Varying a minibinder against ribosomal protein L11 methyltransferase

The target was ribosomal protein L11 methyltransferase from Caldicellulosiruptor bescii.

Target sequence: MRWYEISIKTTEEAEDAISNILYELGANGVVIEDNEIVTRPNLWDYIDENQFTKKDYARVCAYFPESSNILELTHTIEERLKETAKYIDIGEGKISVSEVNEKDWAEEWKKYYKPVEIGNIVIVPSWEDYKAEGNKTIVKLDPGMAFGTGTHESTILCLEAIQKYVKPGMDVLDVGTGSGILAIAAKKFLARRVLAVDIDEVAVKVAEENARLNGVEIEIKKNDLVEGIEEKFDVVVANIVADIIMRLSRDVKKVLKDDRIFISSGIIEDRLEDVLKSFEKNSLEIVEVKKLGTWCLVVSKKTV

Starting binder sequence: LPPGLRLIYRIRLIMDVPYPDGSGTYRVTYEIVYDEETPFSERLGQLLRIMEALNKKGDPEVASFYFRYLLRRL

In silico complex, binder last:
């Protein structure tokens, strides 16, 4: 797919006004680049910042699909910049337009993505010829289609919990599977049956491809959380967001075997107390809580 | 640049993200901050964490799109 990059060189003062212009014209996201000159700690008792030339170069960018009327967009931006310049310093205000082809960038980033070790698991990109040392479990993951790198704190927490709690022969349900990384890991730790579900059909397709890439047999389907699932599992894992975890907690016992566990993550620490209260209300006994950075994992157990 | 000073680079991605239930959107701001002494591996690590967070919010194609274009800026 081809895109137009519209880039506006401006001042730090005008960043927000220009961002709003681009957003109102249909940008799906805005990228702002700026810089700041700061003092190094403990080098000076006093620095008069007015004695140094501060260069406030800012760049505000947005991306529009190739189907866009770029001449009309550029003209509209020029008119709005002229009006904005009456009230704030927009600096140069130069509009640059370029075409960006996805193909030109696809290979550049691959050389920087390296294998990641998490306990006994190594996450390896599909283009790497990686030879495992010792008894490490290799999980191949293509990040180009749905991105679960194994570098996010909640994913690290979930992979560690899977290594601890998933035993050979267990049945595992992965809710909100995304890339399929957790389901694939569970299967590689000799889970008997793994079901992976996601509400997003694109995620389901990506997870199927990643499962094939790893040579594992996993049932993957579109599903809204656990709706209509009648089977019961030894382990349910969900790495989503706190609000969705709390919604899931109302129904997760229906898909858990007696005395079996629910591994939940994607919970920012500010929401942890809300999640714990929700689990208590739904008769889920807290087994452990783990934190990494600002992200939390909660392991809970179905009480009879 | 005088020895008592350093230049801090900042890249911000601002976008509206829909709630999963379709009830509306919320605004998210992601930030990468570095100086000339920050290794490329650390800059890339910041970008990868942002992209993984975007994947969890349910738009992996958008995450992949911004990953490729933001990588050029690092």
């Amino acid at each position: 797919m081809r895109w137009y990059e519209i880039s506006i060189k401006t001042t730090e003062e005008a960043e927000d006004a220009i961002s709003n212009i681009l957003y109102e014209l249909g940008a799906n996201g805005v990228v702002i680049e700026d810089n700041e000159i700061v003092t190094r700690p403990n080098l000076w008792d006093y620095i008069d910042e007015n004695q140094f030339t501060k260069k406030d170069y800012a760049r505000v960018c947005a991306y529009f699909p190739e189907s866009s009327n770029i001449l009309e967009l550029t003209h509209t931006i020029e008119e709005r910049l002229k009006e904005t310049a009456k009230y704030i310093d927009i600096g140069e205000g130069k509009i640059s337009v370029s075409e960006v082809n996805e193909k030109d960038w696809a290979e550049e980033w691959k050389k920087y993505y390296k294998p990641v070790e998490i306990g006994n698991i190594v996450i390896v990109p599909s283009w790497e010829d990686y030879k495992a040392e010792g008894n490490k479990t290799i999980v191949k993951l293509d990040p180009g289609m749905a991105f679960g790198t194994g570098t996010h704190e909640s994913t690290i927490l979930c992979l560690e919990a899977i290594q601890k709690y998933v035993k050979p022969g267990m049945d595992v349900l992965d809710v909100g599977t995304g890339s399929g990384i957790l389901a694939i890991a569970a299967k590689k730790f000799l889970a008997r049956r793994v079901l992976a579900v996601d509400i997003d059909e694109v995620a389901v397709k990506v997870a199927e491809e990643n499962a094939r890439l790893n040579g594992v047999e996993i049932e993957i389907k579109k599903n809204d959380l656990v709706e209509g699932i009648e089977e019961k599992f030894d382990v349910v894992v969900a790495n989503i967001v706190a609000d969705i975890i709390m919604r899931l907690s109302r129904d997760v016992k229906k898909v858990l075997k007696d005395d079996r566990i629910f591994i939940s993550s994607g919970i920012i620490e500010d929401r942890l107390e809300d999640v714990l209260k929700s689990f208590e209300k739904n008769s889920l006994e807290i087994v452990e809580v783990k934190k990494l950075g600002t992200w939390c994992l909660v392991v809970s157990k179905k009480t009879v | 640049l005088p020895p008592g000073l350093r230049l801090i680079y900042r890249i911000r991605l601002i976008m509206d993200v829909p709630y999963p239930d379709g009830s509306g959107t919320y605004r998210v701001t992601y930030e990468i901050v570095y100086d000339e002494e920050t290794p490329f591996s650390e800059r890339l690590g910041q970008l990868l964490r942002i992209m993984e967070a975007l994947n969890k919010k349910g738009d992996p194609e958008v995450a992949s799109f911004y990953f490729r274009y933001l990588l050029r800026r690092l």

All structures and binding outcomes here are computational predictions, and none has been measured.

The first trial made K56M and Y66T in the starting binder, the initial baseline. K56, in the first helix, had no consistent target contact, while Y66, in the second, hydrogen-bonded to target N28 and the G29 backbone. Predicted affinity was about unchanged, so neither mutation was kept. M56 found no lasting partner, and T66 only grazed target V31 and Y63, suggesting that the tyrosine's hydrogen bonds were dispensable in this setting.

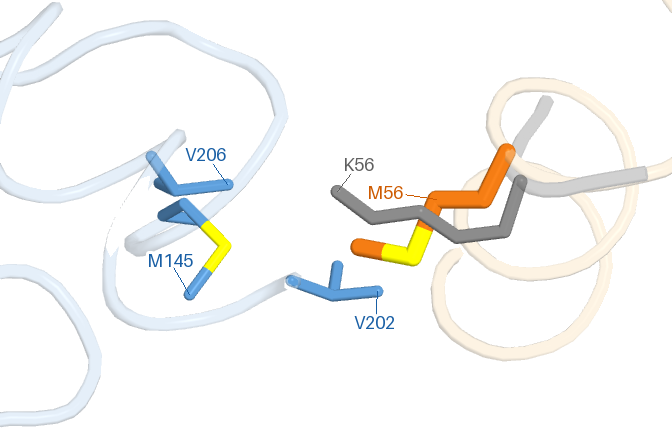
Binder K56M with target M145, V202 and V206; close-ups show the old side chain in gray, the new one in orange and target residues in blue. Each close-up shows one of several predicted models, with close polar atoms joined by dashes; the text counts only contacts that most of the models share.

Trial 2 paired L1K with L44P. The binder's terminal L1 rested against target I37, and L44, in the first helix, brushed target Y112. The result was a predicted loss, and the variant could not be placed reliably on the target. Proline may have disrupted the helix, though losing the hydrophobic L1 could also have mattered.

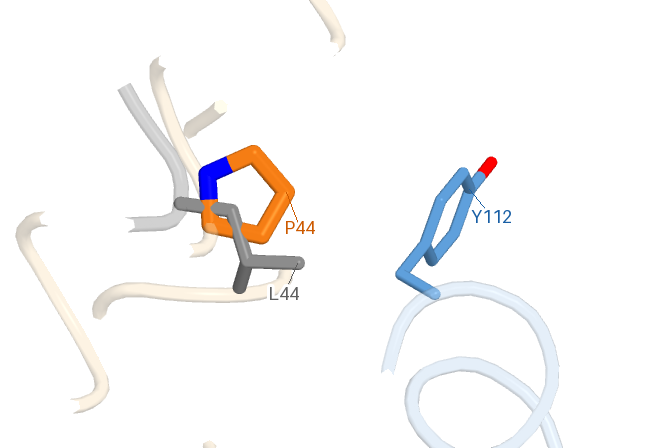
Binder L44P, overlaid on the baseline pose, with target Y112.

Trial 3 combined R6L, F67Y and R73K. In the binder's first strand, R6 lay against target V38 and R40. In its second helix, F67 touched target W109, and R73 formed salt bridges with target E5 and E33. The variant scored about level with the baseline and was set aside. L6 kept the backbone hydrogen bond to target V38, Y67 still met the tryptophan, and K73 still paired with target E33, so each replacement apparently did enough of the old job.

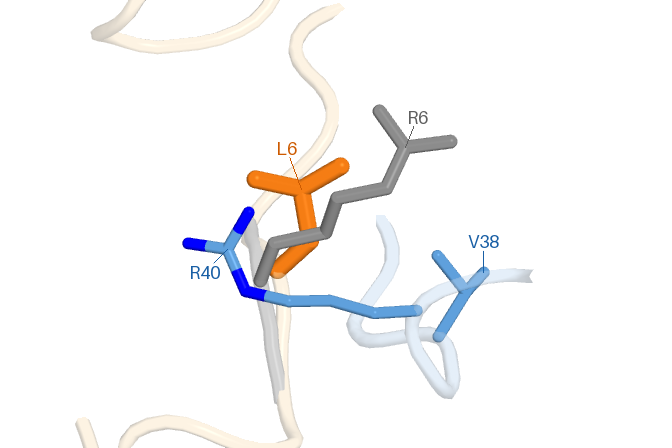
Binder R6L with target V38 and R40.

Trial 4 made R6D, I11S and E52Q. Along the binder's first strand, R6 contacted target V38 and R40, and I11 contacted target E33. E52, in the first helix, lay against target H152. Together the mutations were expected to reduce affinity sharply, and no dependable binding pose emerged. Aspartate and serine both suit strands poorly, which could explain why position 6 had accepted leucine more readily, but the effects were not separated.

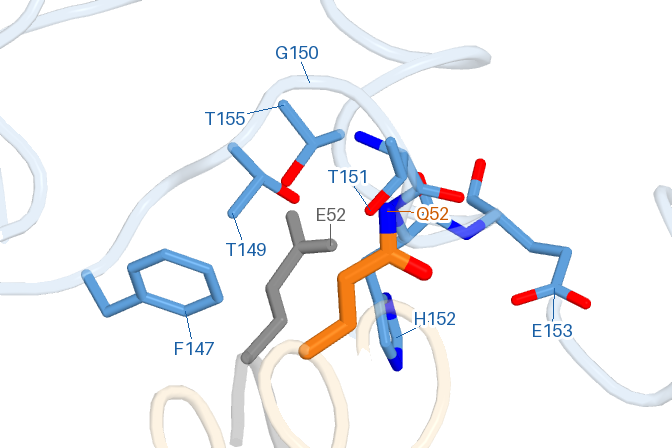
Binder E52Q, overlaid on the baseline pose, with target residues including F147, H152 and T155.

Trial 5 introduced R68N and L70I in the second helix. R68 formed a salt bridge with target E102 and leaned on W105, while L70 sat against target V31. This was a large predicted gain and became the baseline. N68 kept the tryptophan contact without the salt bridge, and I70 only skimmed the valine. Elsewhere, binder I14 gained contact with target V30, and binder E52 with target G148 and T149. The binder may have settled better overall, since the local contacts do not explain the gain.

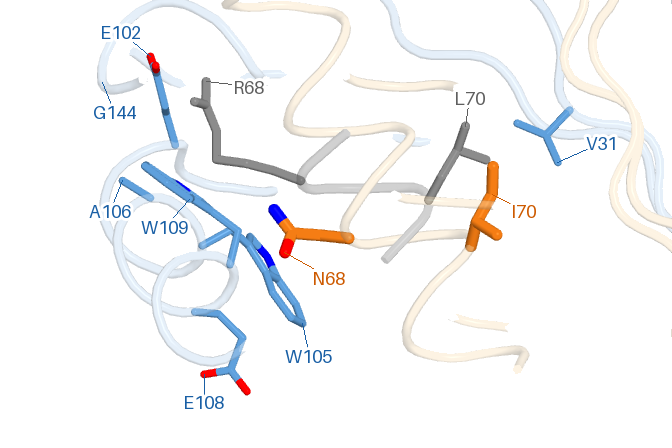
Binder R68N and L70I with target residues including V31, E102 and W105.

Trial 6 tested M15N and R27T. M15, in the first strand, lightly touched target Y23, N28 and G29, and R27, in the second, rested on target Y23. The pair scored far below the baseline, leaving no trustworthy pose. Both replacements are shorter and polar, so they may have covered the target tyrosine less well.

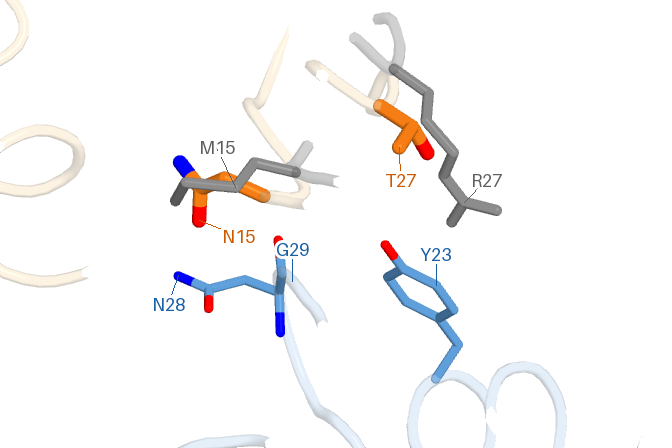
Binder R27T and M15N, overlaid on the baseline pose, with target Y23, N28 and G29.

Trial 7 brought together L7V, R10E and I70Q. L7 touched target N35, R10 held target D34 through a backbone hydrogen bond and a salt bridge, and I70 grazed target V31. The set was computed to be strongly unfavorable, and its placement was uncertain. Reversing a charge beside the acidic target E33, D34 and E36 is a plausible cause, as is putting polar glutamine next to a valine.

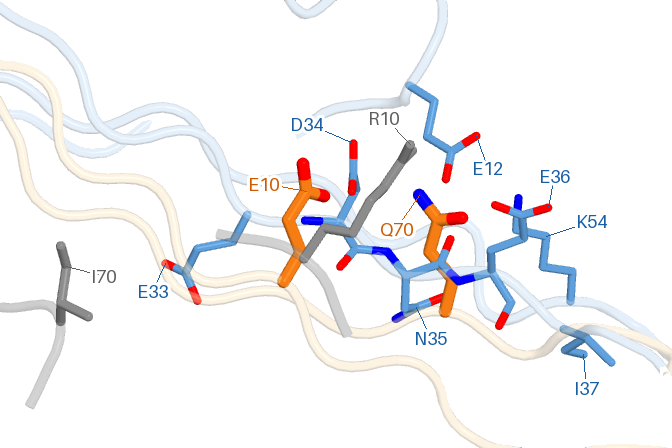
Binder R10E and I70Q, overlaid on the baseline pose, with target residues including E33, D34 and E36.

Trial 8 made L5E, E52S and N55K. L5 nestled among target I37, T39, I47 and F52. In the first helix, E52 hydrogen-bonded to the target's T149 to H152 loop and T155, while N55 contacted target A146 and F147. A large predicted loss followed. Binder E5 retained only target I37, and neither S52 nor K55 held a stable contact. Charging a largely hydrophobic site and releasing the loop may both have contributed.

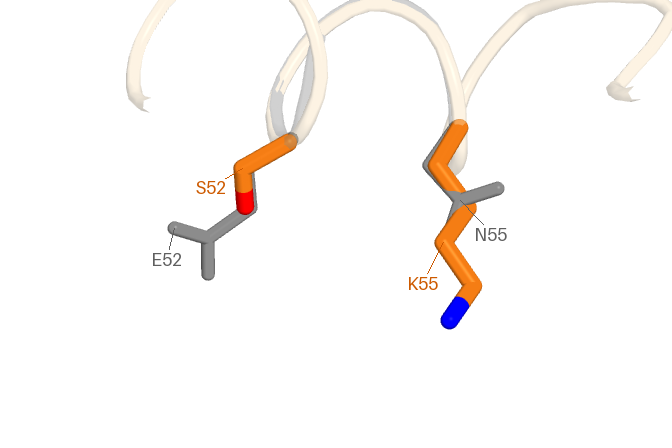
Binder E52S and N55K, with no target residue close enough to be drawn.

Trial 9 combined A53D, N55V and Y69L. A53 brushed target H152, N55 lay against target A146 and F147 and bonded to the latter's backbone, and Y69 spanned target E5, V31, E33, C61 and Y63. The variant was expected to enhance affinity, and all three mutations were carried forward. D53 made only glancing contacts, V55 rested on target F147, and L69 kept just target Y63. Binder I14 and M15 also gained contacts with target Y23. Valine plausibly suited the aromatic ring, but no single mutation could be credited.

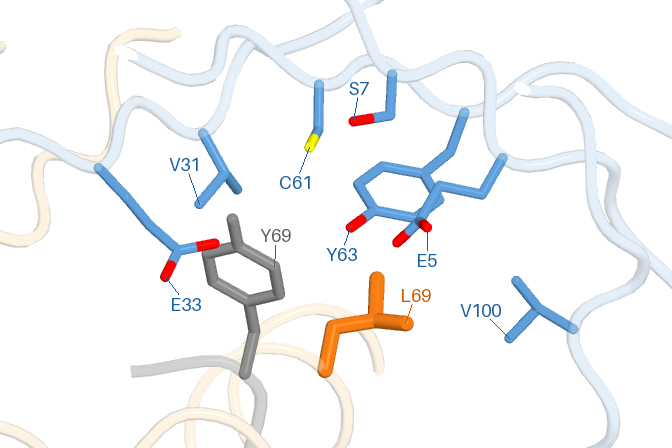
Binder Y69L with target residues including V31, E33, C61 and Y63.

Trial 10 tested R10H, M15Y and E52Y. R10 paired with the target D34 backbone and formed a salt bridge with E36, M15 bonded through its backbone to target Y23, and E52 contacted target F147, H152 and T155. The variant scored below the baseline. In a shifted pose, H10 hydrogen-bonded to target E36, Y15 met target N28, and Y52 met target M145. Binder M51 and V55 both left target F147, perhaps because the bulky tyrosines favored a different seating.

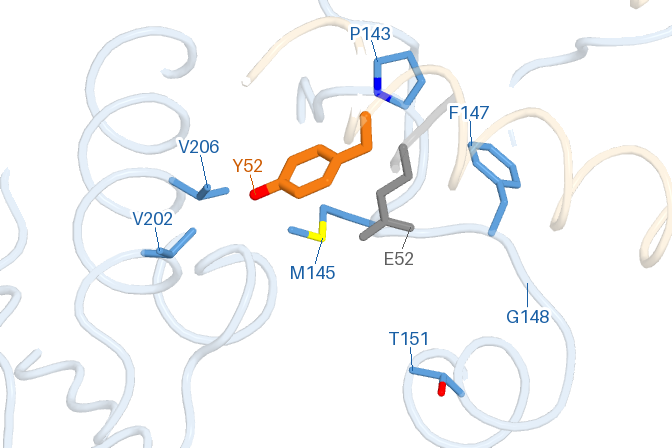
Binder E52Y with target residues including P143, M145 and F147.

Trial 11 made L5E, F67Y and R73Q. L5 touched target I37, T39 and F52, F67 touched target W109 and F147, and R73 formed salt bridges with target E5 and E33. The combination was computed to be unfavorable. Binder E5 again kept only target I37, Y67 kept only target W109, and Q73 traded the salt bridges for a hydrogen bond to target E33. Since F67Y had appeared in a neutral variant, the other two mutations were the likelier causes.

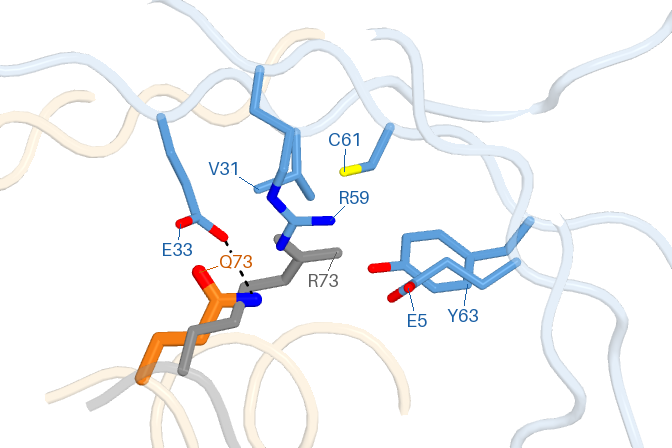
Binder R73Q with target residues including E5, E33, R59 and Y63.

Trial 12 paired E52H with F67V. E52 contacted target F147, H152 and T155, and F67 lay against target W109 and F147. Predicted affinity hardly moved, and the baseline stood. H52 turned to target W127, while V67 still reached target W109. Glutamate at binder position 52 therefore seemed replaceable, although the contacts do not show why losing the packing on target F147 was tolerated here.

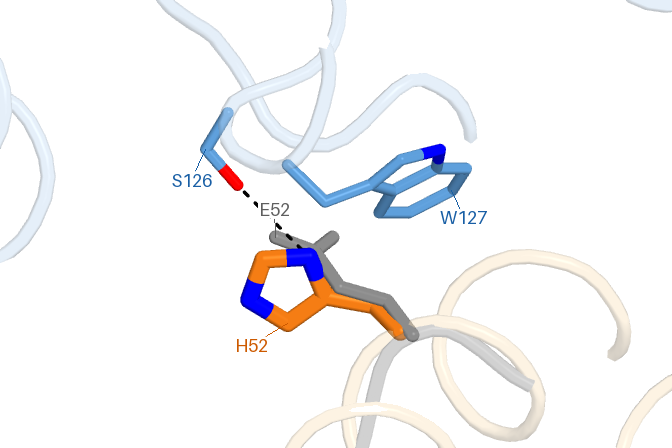
Binder E52H with target S126 and W127.

Trial 13 introduced L5P and I14V in the first strand. L5 contacted target I37, T39 and F52, while I14 touched target Y23 and paired with the V30 backbone. The variant scored on a par with the baseline and was not adopted. V14 preserved the isoleucine's contacts, but P5 only skimmed the target. This hints that any cost of L5E came more from adding a charge than from removing leucine.

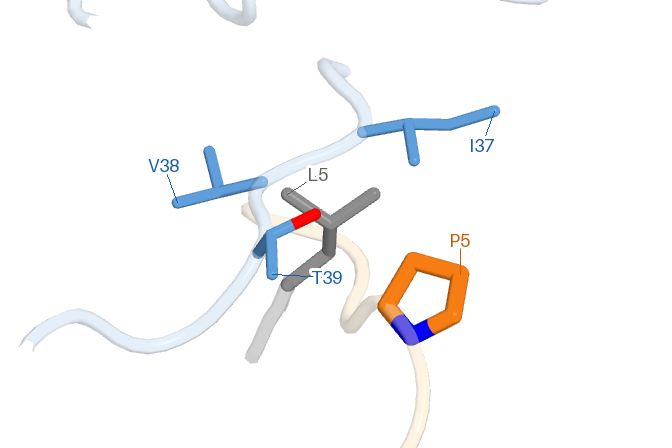
Binder L5P with target I37, V38 and T39.

Trial 14 made F65P and L69Y, the latter restoring the starting residue. F65, early in the second helix, rested on target W3 and Y63, and L69 also touched target Y63. The pair scored above the baseline and replaced it. P65 kept both aromatic partners, while Y69 again spread across target E5, V31, E33, C61 and Y63, hydrogen-bonding to E33. Binder D16 also regained backbone pairing with target N28. The tyrosine's reach may explain the gain, which would mean trial 9 improved despite Y69L, but neither mutation was tested alone.

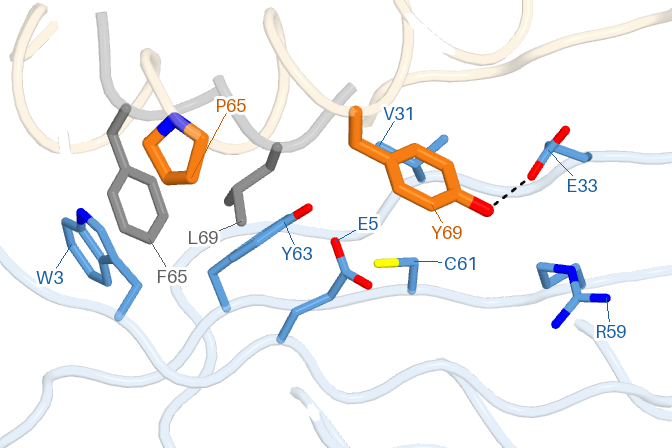
Binder L69Y and F65P with target residues including W3, E33, C61 and Y63.

Trial 15 combined L48P, I70A and L71Y. L48 touched target W109 from the first helix. From the second, I70 met target V31, and L71 met target W109 and Y112. The mutations were expected to reduce affinity greatly. The binder shifted, with P48 moving to target Y113, Y71 moving to target W105, and A70 left without a steady partner. A helix distorted by proline and poorer hydrophobic packing are both reasonable explanations.

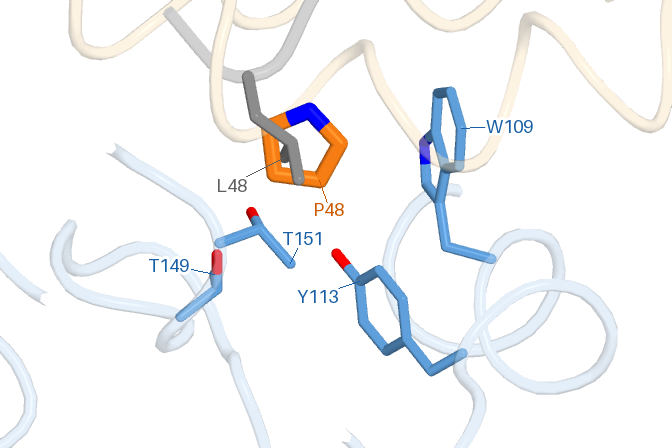
Binder L48P with target W109, Y113, T149 and T151.

Trial 16 tested I14P and E52S. I14 made backbone hydrogen bonds to target Y23 and V30, while E52 now only grazed target G148, H152 and T155. The outcome was a large predicted loss. P14 touched target Y23 without either bond, S52 met target P143, and the strand pairing slipped by two residues, so that binder R6 paired with target E36 instead of V38. Proline lacks the backbone NH that valine had preserved at position 14, making it a likely cause of the slip, though E52S may have contributed.

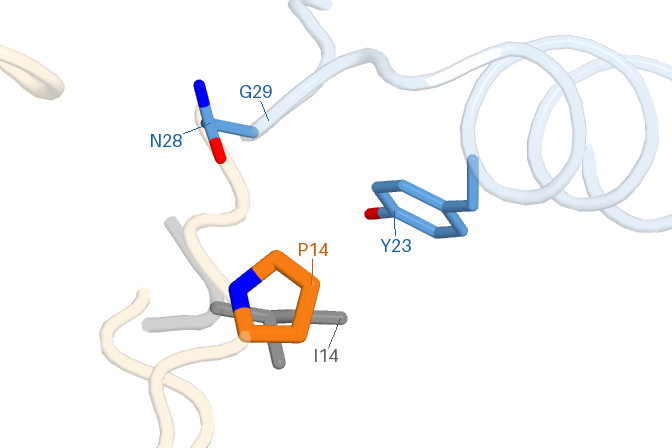
Binder I14P with target Y23, N28 and G29.

The best design overall came from trial 14. It carried A53D, N55V, F65P, R68N and L70I, and scored far above the start, with a confidently predicted interface.

Final binder sequence: LPPGLRLIYRIRLIMDVPYPDGSGTYRVTYEIVYDEETPFSERLGQLLRIMEDLVKKGDPEVASPYFNYILRRL

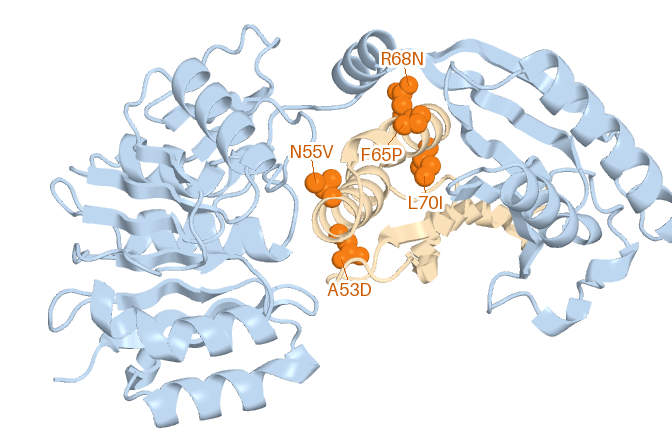
The whole final complex, with the target in pale blue, the binder in pale orange and side chains that differ from the start as orange spheres.

For this target, the predictions favor a binder strand that pairs its backbone, at the even positions from 4 to 16, with the target stretch from R40 back to N28. Binder R10 and R12 complement the acidic surface around target D34, and position 14 suits isoleucine or valine. Leucine at binder position 5 fits the patch around target I37 and F52, although proline was tolerated, and the long binder side chains M15 and R27 appear worth keeping near target Y23.

On the binder's helices, the predictions favor hydrophobic side chains against the target's aromatic residues: L44, L48 and L71 around target W109 and Y112, V55 on target F147, and P65 on target W3 and Y63. They also favor binder N68 and I70 as a pair, Y69 reaching across the target's sheet, and a positive residue at position 73 beside target E33. The changes to avoid, all inferred from combined mutations, are acidic residues at binder positions 5, 6 and 10, proline at 14, 44 or 48, and a very small or polar residue at 70.